Designing a minibinder against a phage single-stranded DNA-binding protein

The target is the single-stranded DNA-binding protein of an uncultured Caudovirales phage.

Target sequence: MISPTFSAKENKMIIAKQSSNSQSDFKLPPAGSFMARLYRIIDIGTQTTEWMGKRKMQRKIIAMFELHGEDNEGKPLQTLEGKPLIVSKRYTLSLDEKATLRKDLEAWRGKAFTQEELDGFNLEVLLGKCCMVSITHSSYEGKEYANISSISQIPSALKKLGEPKGVNELMIFTLNPFDQSKFEKLSEGMQGVIKKSSEYRNTFEPNSGPITSSSLEAMDDDIPF

Starting binder: QKRPATRADFQQVVALMEQLYANEKDPAVVRSVRDQLLAIKRLAVDENLERVWRIFFGGDDSGKLVFDEDKLSDDDEEFLKMFYFHYRQ

In silico complex, binder last:
């Protein structure tokens, strides 16, 4: 079933204006090291990336974390409405020796994967689990982004203080099977990314042909998250 | 004293990345790209400029090409694509 909200006009409705814009708001998660809870794993399918005239197809996932605790100024890592700030990371779905996902998960686990685990590891077991994330900022043409630079175990001293209560509903979204109700809960940006996947296009747009370079370049107007 | 890097500096870096990507096996091109990046780095300071240098040339004075697209981490891949996307024009 193709979503009725899939329209180019809706992608331009707006610089979604922040309803509150004050100096105390942290729209962008601050740089630093914070406790985080994985609450959402999104299979965004096989994504085509193109740069410098070459195309590469890789299966990707996005891991979404809610932040807990306080920033360096002692303020909660929350929106004005009291919801946890969110940070995410896009991974190639691979446990190959040099894969970033493998590195981050081994650091989070505190131990290497066994060969049996490397033959198949169910990421769903990580939903609801907490870690430490280190966040850095990057900037391009005045646009700032918060990035997870590393993931690690929660130090034992902090574990003794107790882990935070989870706030956001846990979710895993898959493309096979495709769950329309979960898809509709995803942001418009995330839906747009999923719609660029080979799996979505093969299922819902079978006569569209190969993804075009202009479609891939629309990223500057519609960066997810 | 170095100045902050400008958009023109970043556009020049993108052009150098394109030359390197098209000619990675030509030692003369690799050397020319390295020298031009170093010339920019002598005059300008920016974290993105330093990161491009580290990804392609290892971040040290050896100046050997260390870039391998097949071994690029997700973090560095995302960085290069964002940098290229923002400054290719």
């Amino acid at each position: 079933m193709i979503s009725p909200t899939f329209s180019a006009k809706e992608n331009k409705m707006i610089i979604a204006k922040q309803s509150s814009n004050s100096q105390s708001d942290f729209k962008l998660p601050p740089a630093g090291s914070f406790m985080a809870r994985l609450y959402r794993i999104i299979d965004i399918g096989t994504q085509t990336t193109e740069w410098m005239g070459k195309r590469k197809m890789q299966r990707k996932i996005i891991a979404m974390f809610e932040l807990h605790g306080e920033d360096n100024e002692g303020k909660p890592l929350q929106t004005l409405e009291g919801k946890p700030l969110i940070v995410s990371k896009r991974y190639t779905l691979s446990l190959d020796e040099k894969a970033t996902l493998r590195k981050d998960l081994e650091a989070w686990r505190g131990k290497a994967f066994t060969q049996e685990e490397l033959d198949g590891f169910n990421l769903e077991v990580l939903l609801g689990k907490c870690c430490m994330v280190s966040i850095t900022h990057s900037s391009y043409e005045g646009k700032e982004y918060a990035n997870i630079s590393s993931i690690s175990q929660i130090p034992s001293a902090l574990k003794k203080l107790g882990e935070p209560k989870g706030v956001n509903e846990l979710m895993i979204f898959t493309l096979n099977p495709f769950d329309q109700s979960k898809f509709e809960k995803l942001s418009e940006g995330m839906q747009g990314v999923i719609k660029k996947s080979s799996e979505y296009r093969n299922t819902f747009e079978p006569n569209s042909g190969p993804i075009t370079s202009s479609s891939l370049e629309a990223m500057d107007d519609d960066i997810p998250f | 004293q170095k100045r902050p890097a400008t958009r023109a500096d970043f556009q020049q870096v993108v052009a150098l990345m394109e030359q390197l990507y098209a000619n990675e096996k030509d030692p003369a091109v690799v050397r020319s790209v390295r020298d031009q990046l170093l010339a920019i780095k002598r005059l300008a300071v920016d974290e993105n400029l330093e990161r491009v240098w580290r990804i392609f040339f290892g971040g040290d004075d050896s100046g050997k090409l260390v870039f391998d697209e097949d071994k690029l981490s997700d973090d560095d891949e995302e960085f290069l694509k964002m940098f290229y996307f923002h400054y290719r024009q």

All structures and outcomes here are computed from models of the interface, not measured.

1. What does F79N+K81L+F85Q, all in helix 4, do to the starting binder? Predicted binding is about the same, so the start remains the current lead. Binder position 79 lets go of target Y140, 81 moves from target T49 to W51 and K56, and 85 leaves target D220 for T49 and the E50 backbone. The binder shifts, and its gains plausibly offset its losses.

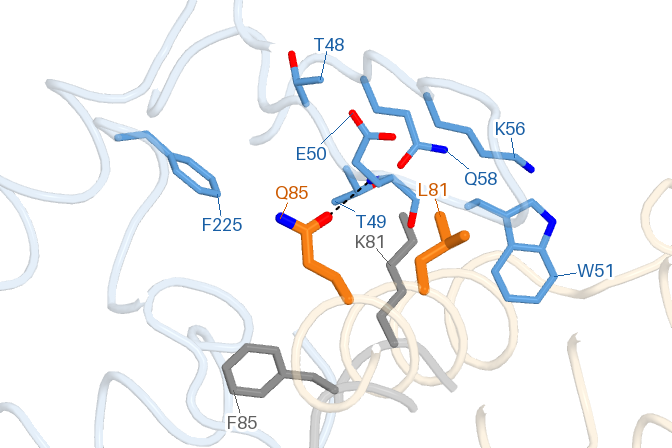
K81L+F85Q near target T49, E50, W51 and K56, with old side chains gray, new ones orange and target residues blue. Each close-up shows one of several predicted models, with close polar atoms joined by dashes; the text goes by what most predictions agree on, which may be fewer bonds.

2. How does F10L+K81E compare? This candidate is predicted to bind more tightly and becomes the current lead. Binder K81 hydrogen-bonds to target T49, whereas E81, in a shifted pose, forms a salt bridge with target R90. Position 10, in helix 1, has no lasting target contact before or after. Pairing opposite charges is the likelier cause, though the edits are not tested separately.

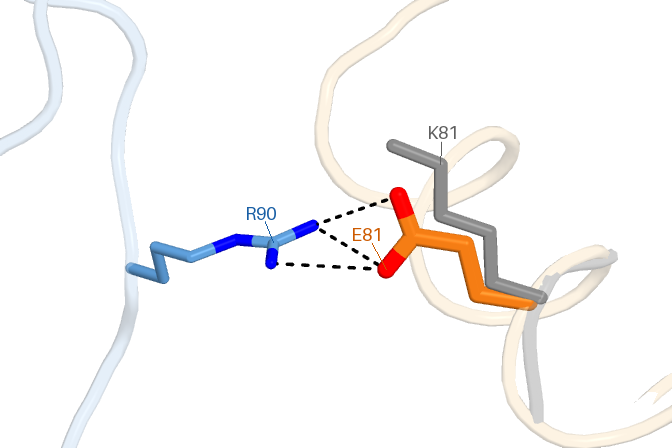
K81E beside target R90, with the old binder laid onto the new pose.

3. What follows from Y21E in helix 1? The binder is predicted to bind more tightly, and E21 is carried forward. The tyrosine lies against target W51 and M52, while the glutamate touches only M52. As the pose adjusts, binder loop residues F67 and L72 settle against W51, so removing the bulky ring may let other hydrophobic groups reach the tryptophan.

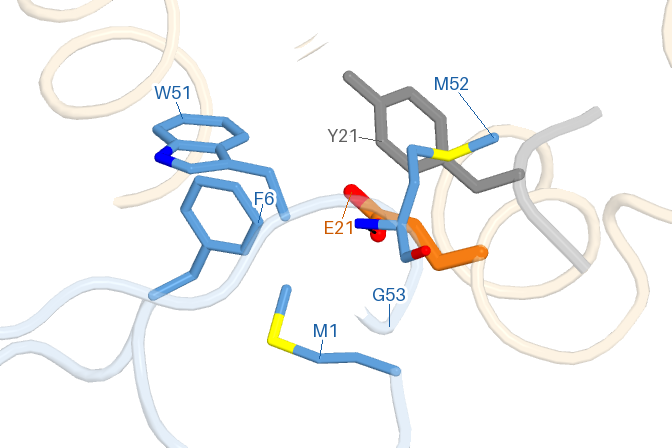
Y21E next to target W51, M52 and G53.

4. What if E21Y+M82V restores that tyrosine and also alters helix 4? Predicted binding is far weaker, and neither edit is kept. Binder Y21 still touches target M52, but F67 and L72 lose target W51. Binder M82 rests on target Y140 and Y145; valine retains Y140 and exchanges Y145 for L216 and F225. Undoing the earlier gain probably costs something, and the shorter side chain may add to it.

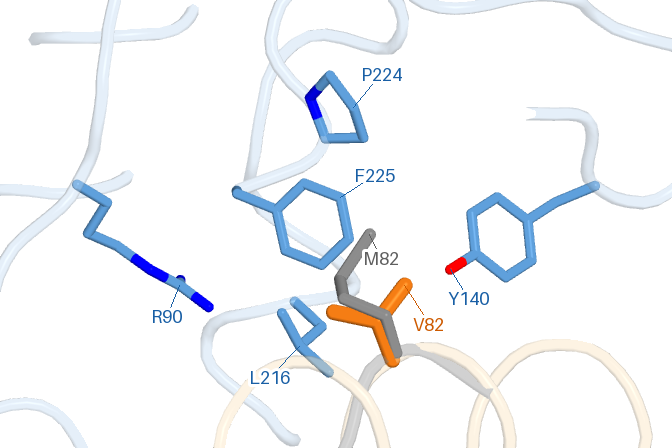
M82V near target Y140, L216 and F225, with the old binder laid onto the new pose.

5. Does F79H+F85W in helix 4 change anything? Predicted binding is essentially level, so the current lead stays. Binder H79 preserves the ring contact with target Y140 and adds a hydrogen bond to it, while position 85 moves from target I15 to M13 and D220. Both positions seem to accept another aromatic side chain without a net benefit.

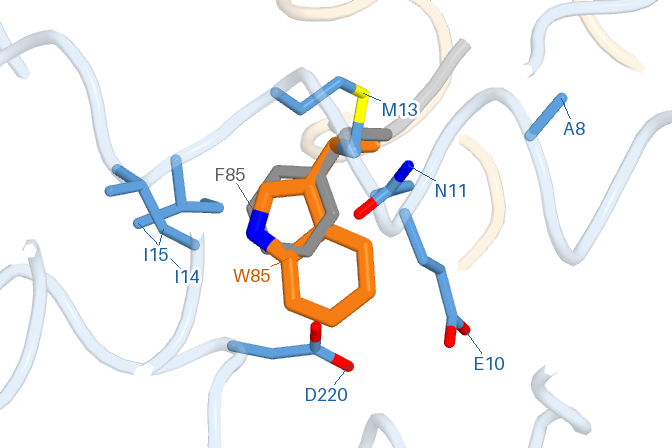
F85W among target M13, I15 and D220.

6. What is the effect of M82L alone? The candidate is predicted to bind far more weakly and is dropped. Binder L82 still meets target Y140, but the pose moves and it touches target A8 in place of Y145. Leucine is hydrophobic too, so shape is the likely issue: methionine's flexible, unbranched chain may be what lets it reach across the tyrosines.

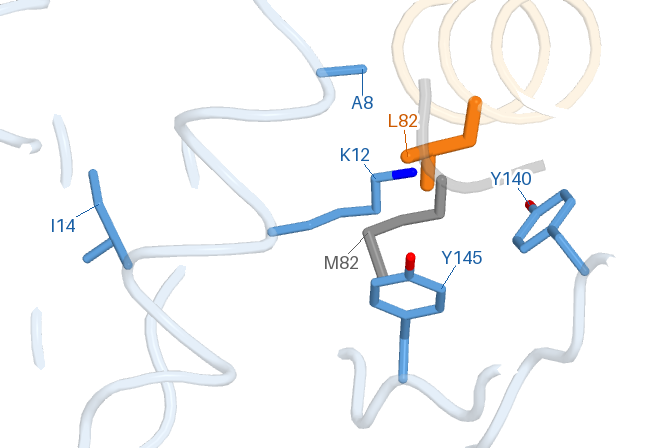
M82L with target A8, Y140 and Y145.

7. How does E21W+N48F+Y87R, spread over helices 1, 3 and 4, fare? It is predicted to bind far more weakly and is discarded. In the current lead, E21 touches target M52, while binder N48 and Y87 lie against target Y140 and hydrogen-bond to the backbone of S139 and E141, respectively. Phenylalanine cannot make asparagine's side-chain hydrogen bonds, but the candidate cannot be placed reliably, so the cause stays open.

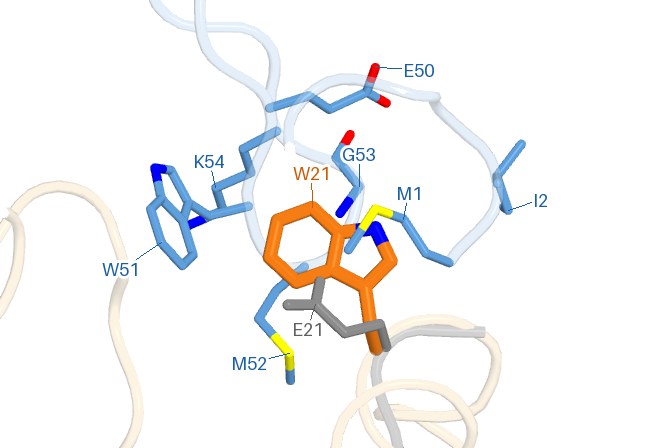
E21W near target W51 and M52, with the variant laid onto the earlier pose.

8. What about F67Y+E78F+L80P? Much weaker binding is predicted, leaving the current lead in place. Beforehand, binder loop residue F67 contacts target W51 and M52; in helix 4, L80 also meets W51 and E78 grazes target R90. No dependable pose emerges afterward. Proline could disrupt the helix, though its effect cannot be separated from the others.

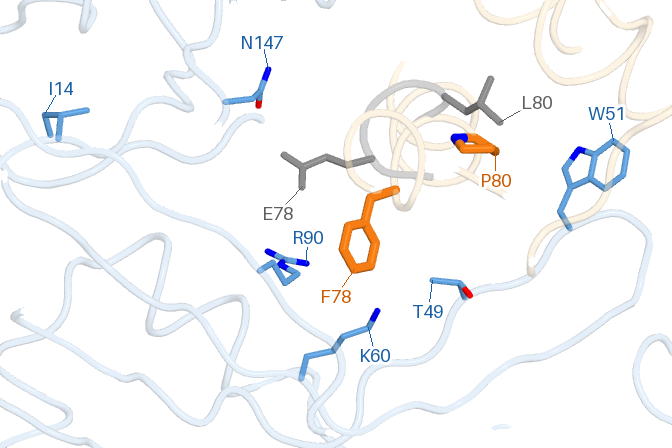
E78F+L80P near target W51, K60 and R90.

9. Where does R7H+S73Y leave the binder? It is predicted to bind far more weakly, so both edits are set aside. Binder R7, in helix 1, has a salt bridge with target E141, and loop residue S73 only brushes target T100. The new arrangement is uncertain. Tyrosine might crowd the approach to helix 4, or histidine might suit position 7 poorly.

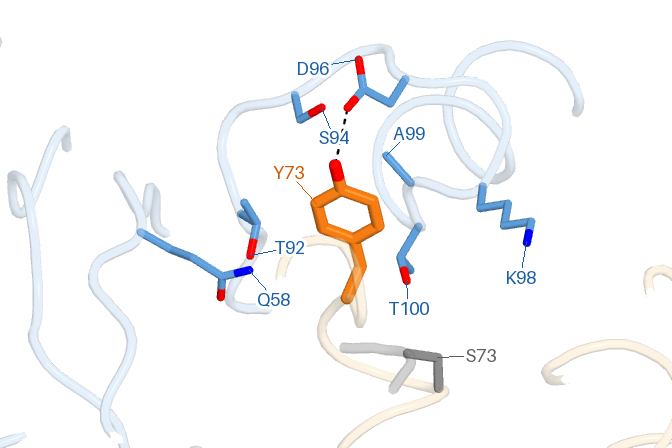
S73Y near target T92, K98 and T100.

10. What happens with E81M+M82R+H86F in helix 4? Predicted binding weakens sharply, and the current lead stands. Binder M81 gives up the salt bridge to target R90 and lies on T49 and W51. Binder R82 and F86 both stay on target Y140 but lose Y145, including the hydrogen bond that histidine supplies. The new nonpolar contacts apparently do not repay these losses, though no single edit can be blamed.

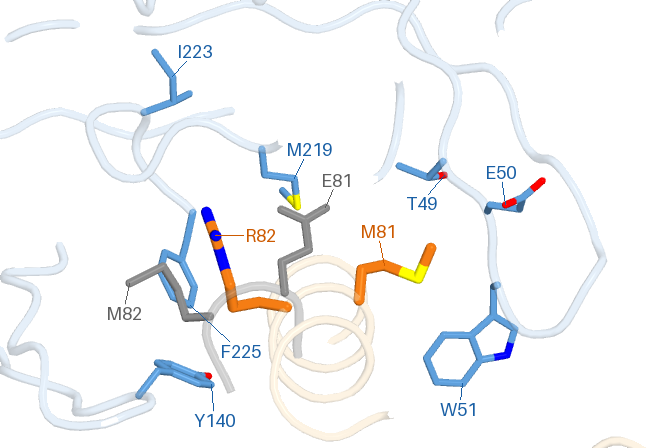
E81M+M82R among target T49, W51, Y140 and F225.

11. How does the binder respond to F79Y+L80A+F85L in the same helix? It is predicted to bind much more weakly, and nothing is carried forward. Binder F79, L80 and F85 originally touch target Y140, W51 and I15, respectively; their replacements have no trustworthy placement. Since 79 and 85 tolerate other edits, suspicion falls on alanine, which offers W51 little surface, but this is unproven.

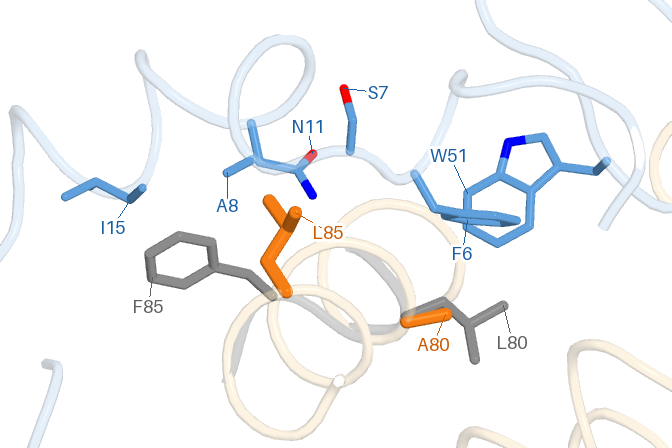
L80A+F85L near target W51 and I15, with the variant laid onto the earlier pose.

12. What comes of D74Y+F79L+M82Y? The prediction is far weaker binding, so the current lead is unchanged. Binder D74, early in helix 4, nestles against target Y91, T92 and T100 and hydrogen-bonds to the threonines, while binder F79 and M82 share target Y140. The candidate's pose is unresolved. A bulky tyrosine could plausibly upset either the polar network at 74 or the fit at 82.

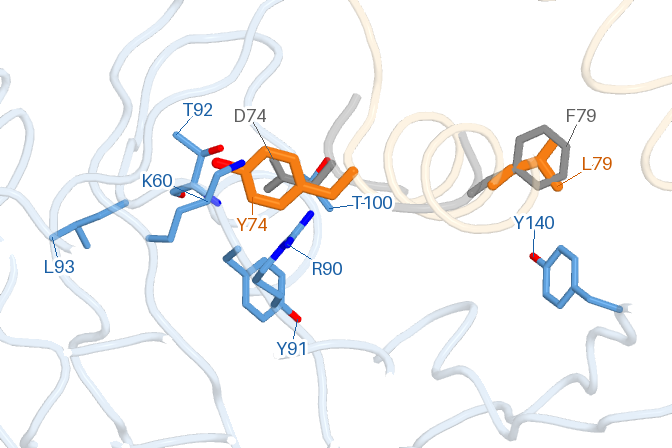
D74Y+F79L near target T92, T100 and Y140, with the variant laid onto the earlier pose.

13. What do the polar edits L80Q+F85R do in helix 4? The candidate is predicted to bind more weakly and is not kept. Binder Q80 remains on target W51, and position 85 moves from target I15 to K9. Glutamine is a less hydrophobic partner for tryptophan, and arginine brings positive charge near a lysine. Either might outweigh the new contacts of binder I55 and F56 with W51.

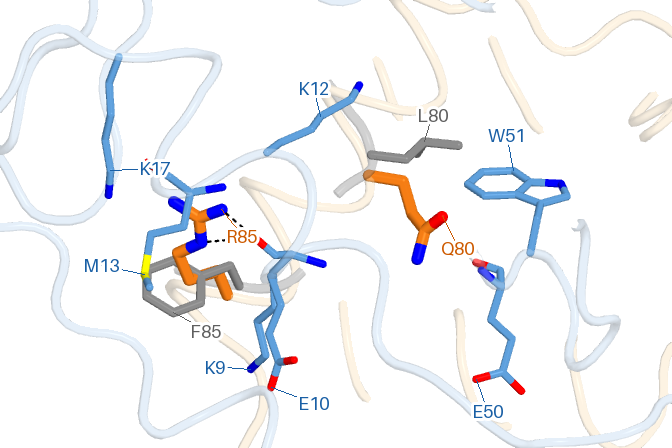
L80Q+F85R with target W51 and K9.

14. How does E24Q+E78D+M82V turn out? Binding is predicted to be far weaker, and the edits are dropped. Binder loop position 24 loses its hold on target M52, D78 gains a salt bridge with target R90, and V82 keeps target Y140 but trades Y145 for L216. The result fits the other replacements of M82, although the accompanying edits and shifted pose may contribute.

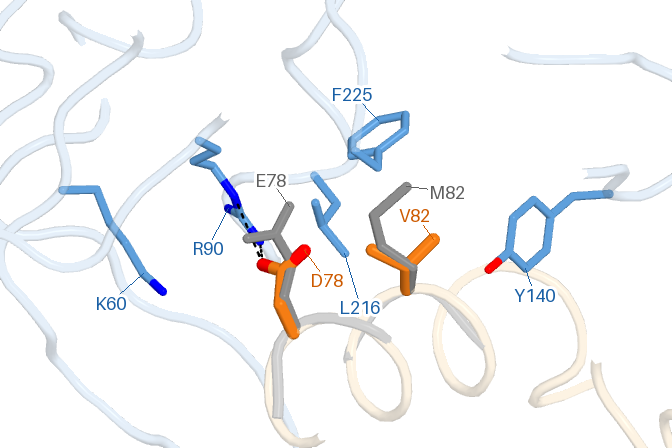
E78D+M82V near target R90, Y140 and L216, with the old binder laid onto the new pose.

15. What does R7N+E69P+E78R bring? It is predicted to bind more tightly and becomes the current lead. Binder N7 forfeits the salt bridge to target E141, and R78 reaches target F225 despite sitting near the like charge of R90. In the loop, P69 retains contact with target W51 and K54 and a backbone hydrogen bond to K56. The pose shifts, adding a salt bridge from binder D70 to target K54 and a hydrogen bond from binder E77 to target W51. Proline may steady the loop, but credit belongs to the edits as a set.

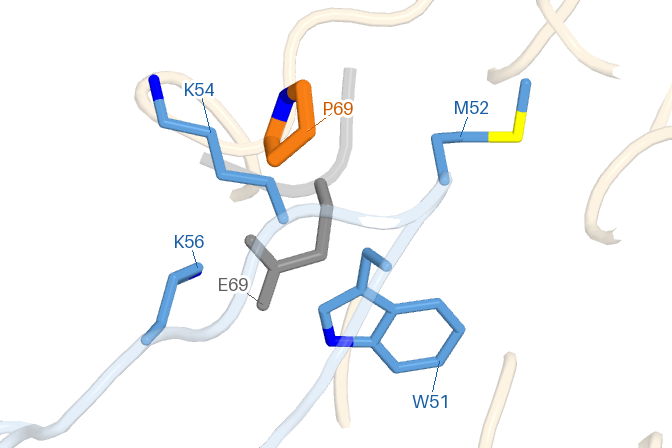
E69P beside target W51, K54 and K56.

That candidate is the best overall. It carries R7N+F10L+Y21E+E69P+E78R+K81E and is predicted to bind far more tightly than the start, with a confidently modelled interface.

Final binder: QKRPATNADLQQVVALMEQLEANEKDPAVVRSVRDQLLAIKRLAVDENLERVWRIFFGGDDSGKLVFDPDKLSDDDERFLEMFYFHYRQ

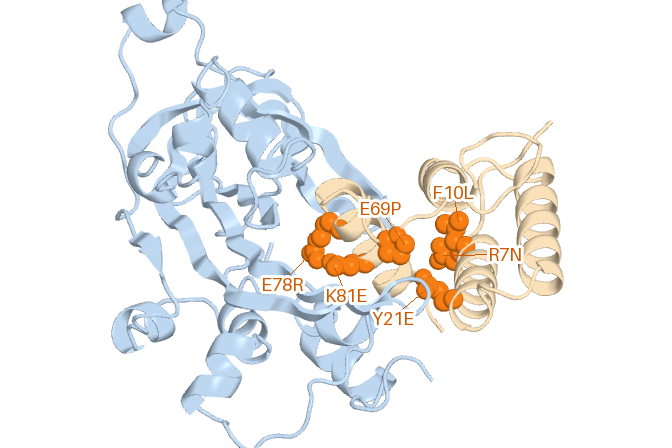
The whole final complex, with the target pale blue, the binder pale orange and side chains that differ from the start as orange spheres.

The predictions favor a binder that covers two target patches. At target W51 and M52, they favor hydrophobic binder residues F67, L72 and L80, with glutamate rather than tyrosine at 21. At target Y140 and Y145, they favor methionine at binder position 82, supported by N48 and the rings of F83, H86 and Y87. Acidic binder residues supply much of the polar network: D74 hydrogen-bonds to target T92, D75 pairs with target K89, E77 with target K60 and R90, and E81 with R90.

Binder positions 79 and 85 allow some variety, and the salt bridge from position 7 appears dispensable in at least one combination. The clearest thing to avoid is replacing M82, even with leucine. On the less direct evidence of combined edits, the predictions also disfavor proline, small or polar residues at 80, and removing the hydrogen-bonding side chains at 48, 74 and 86.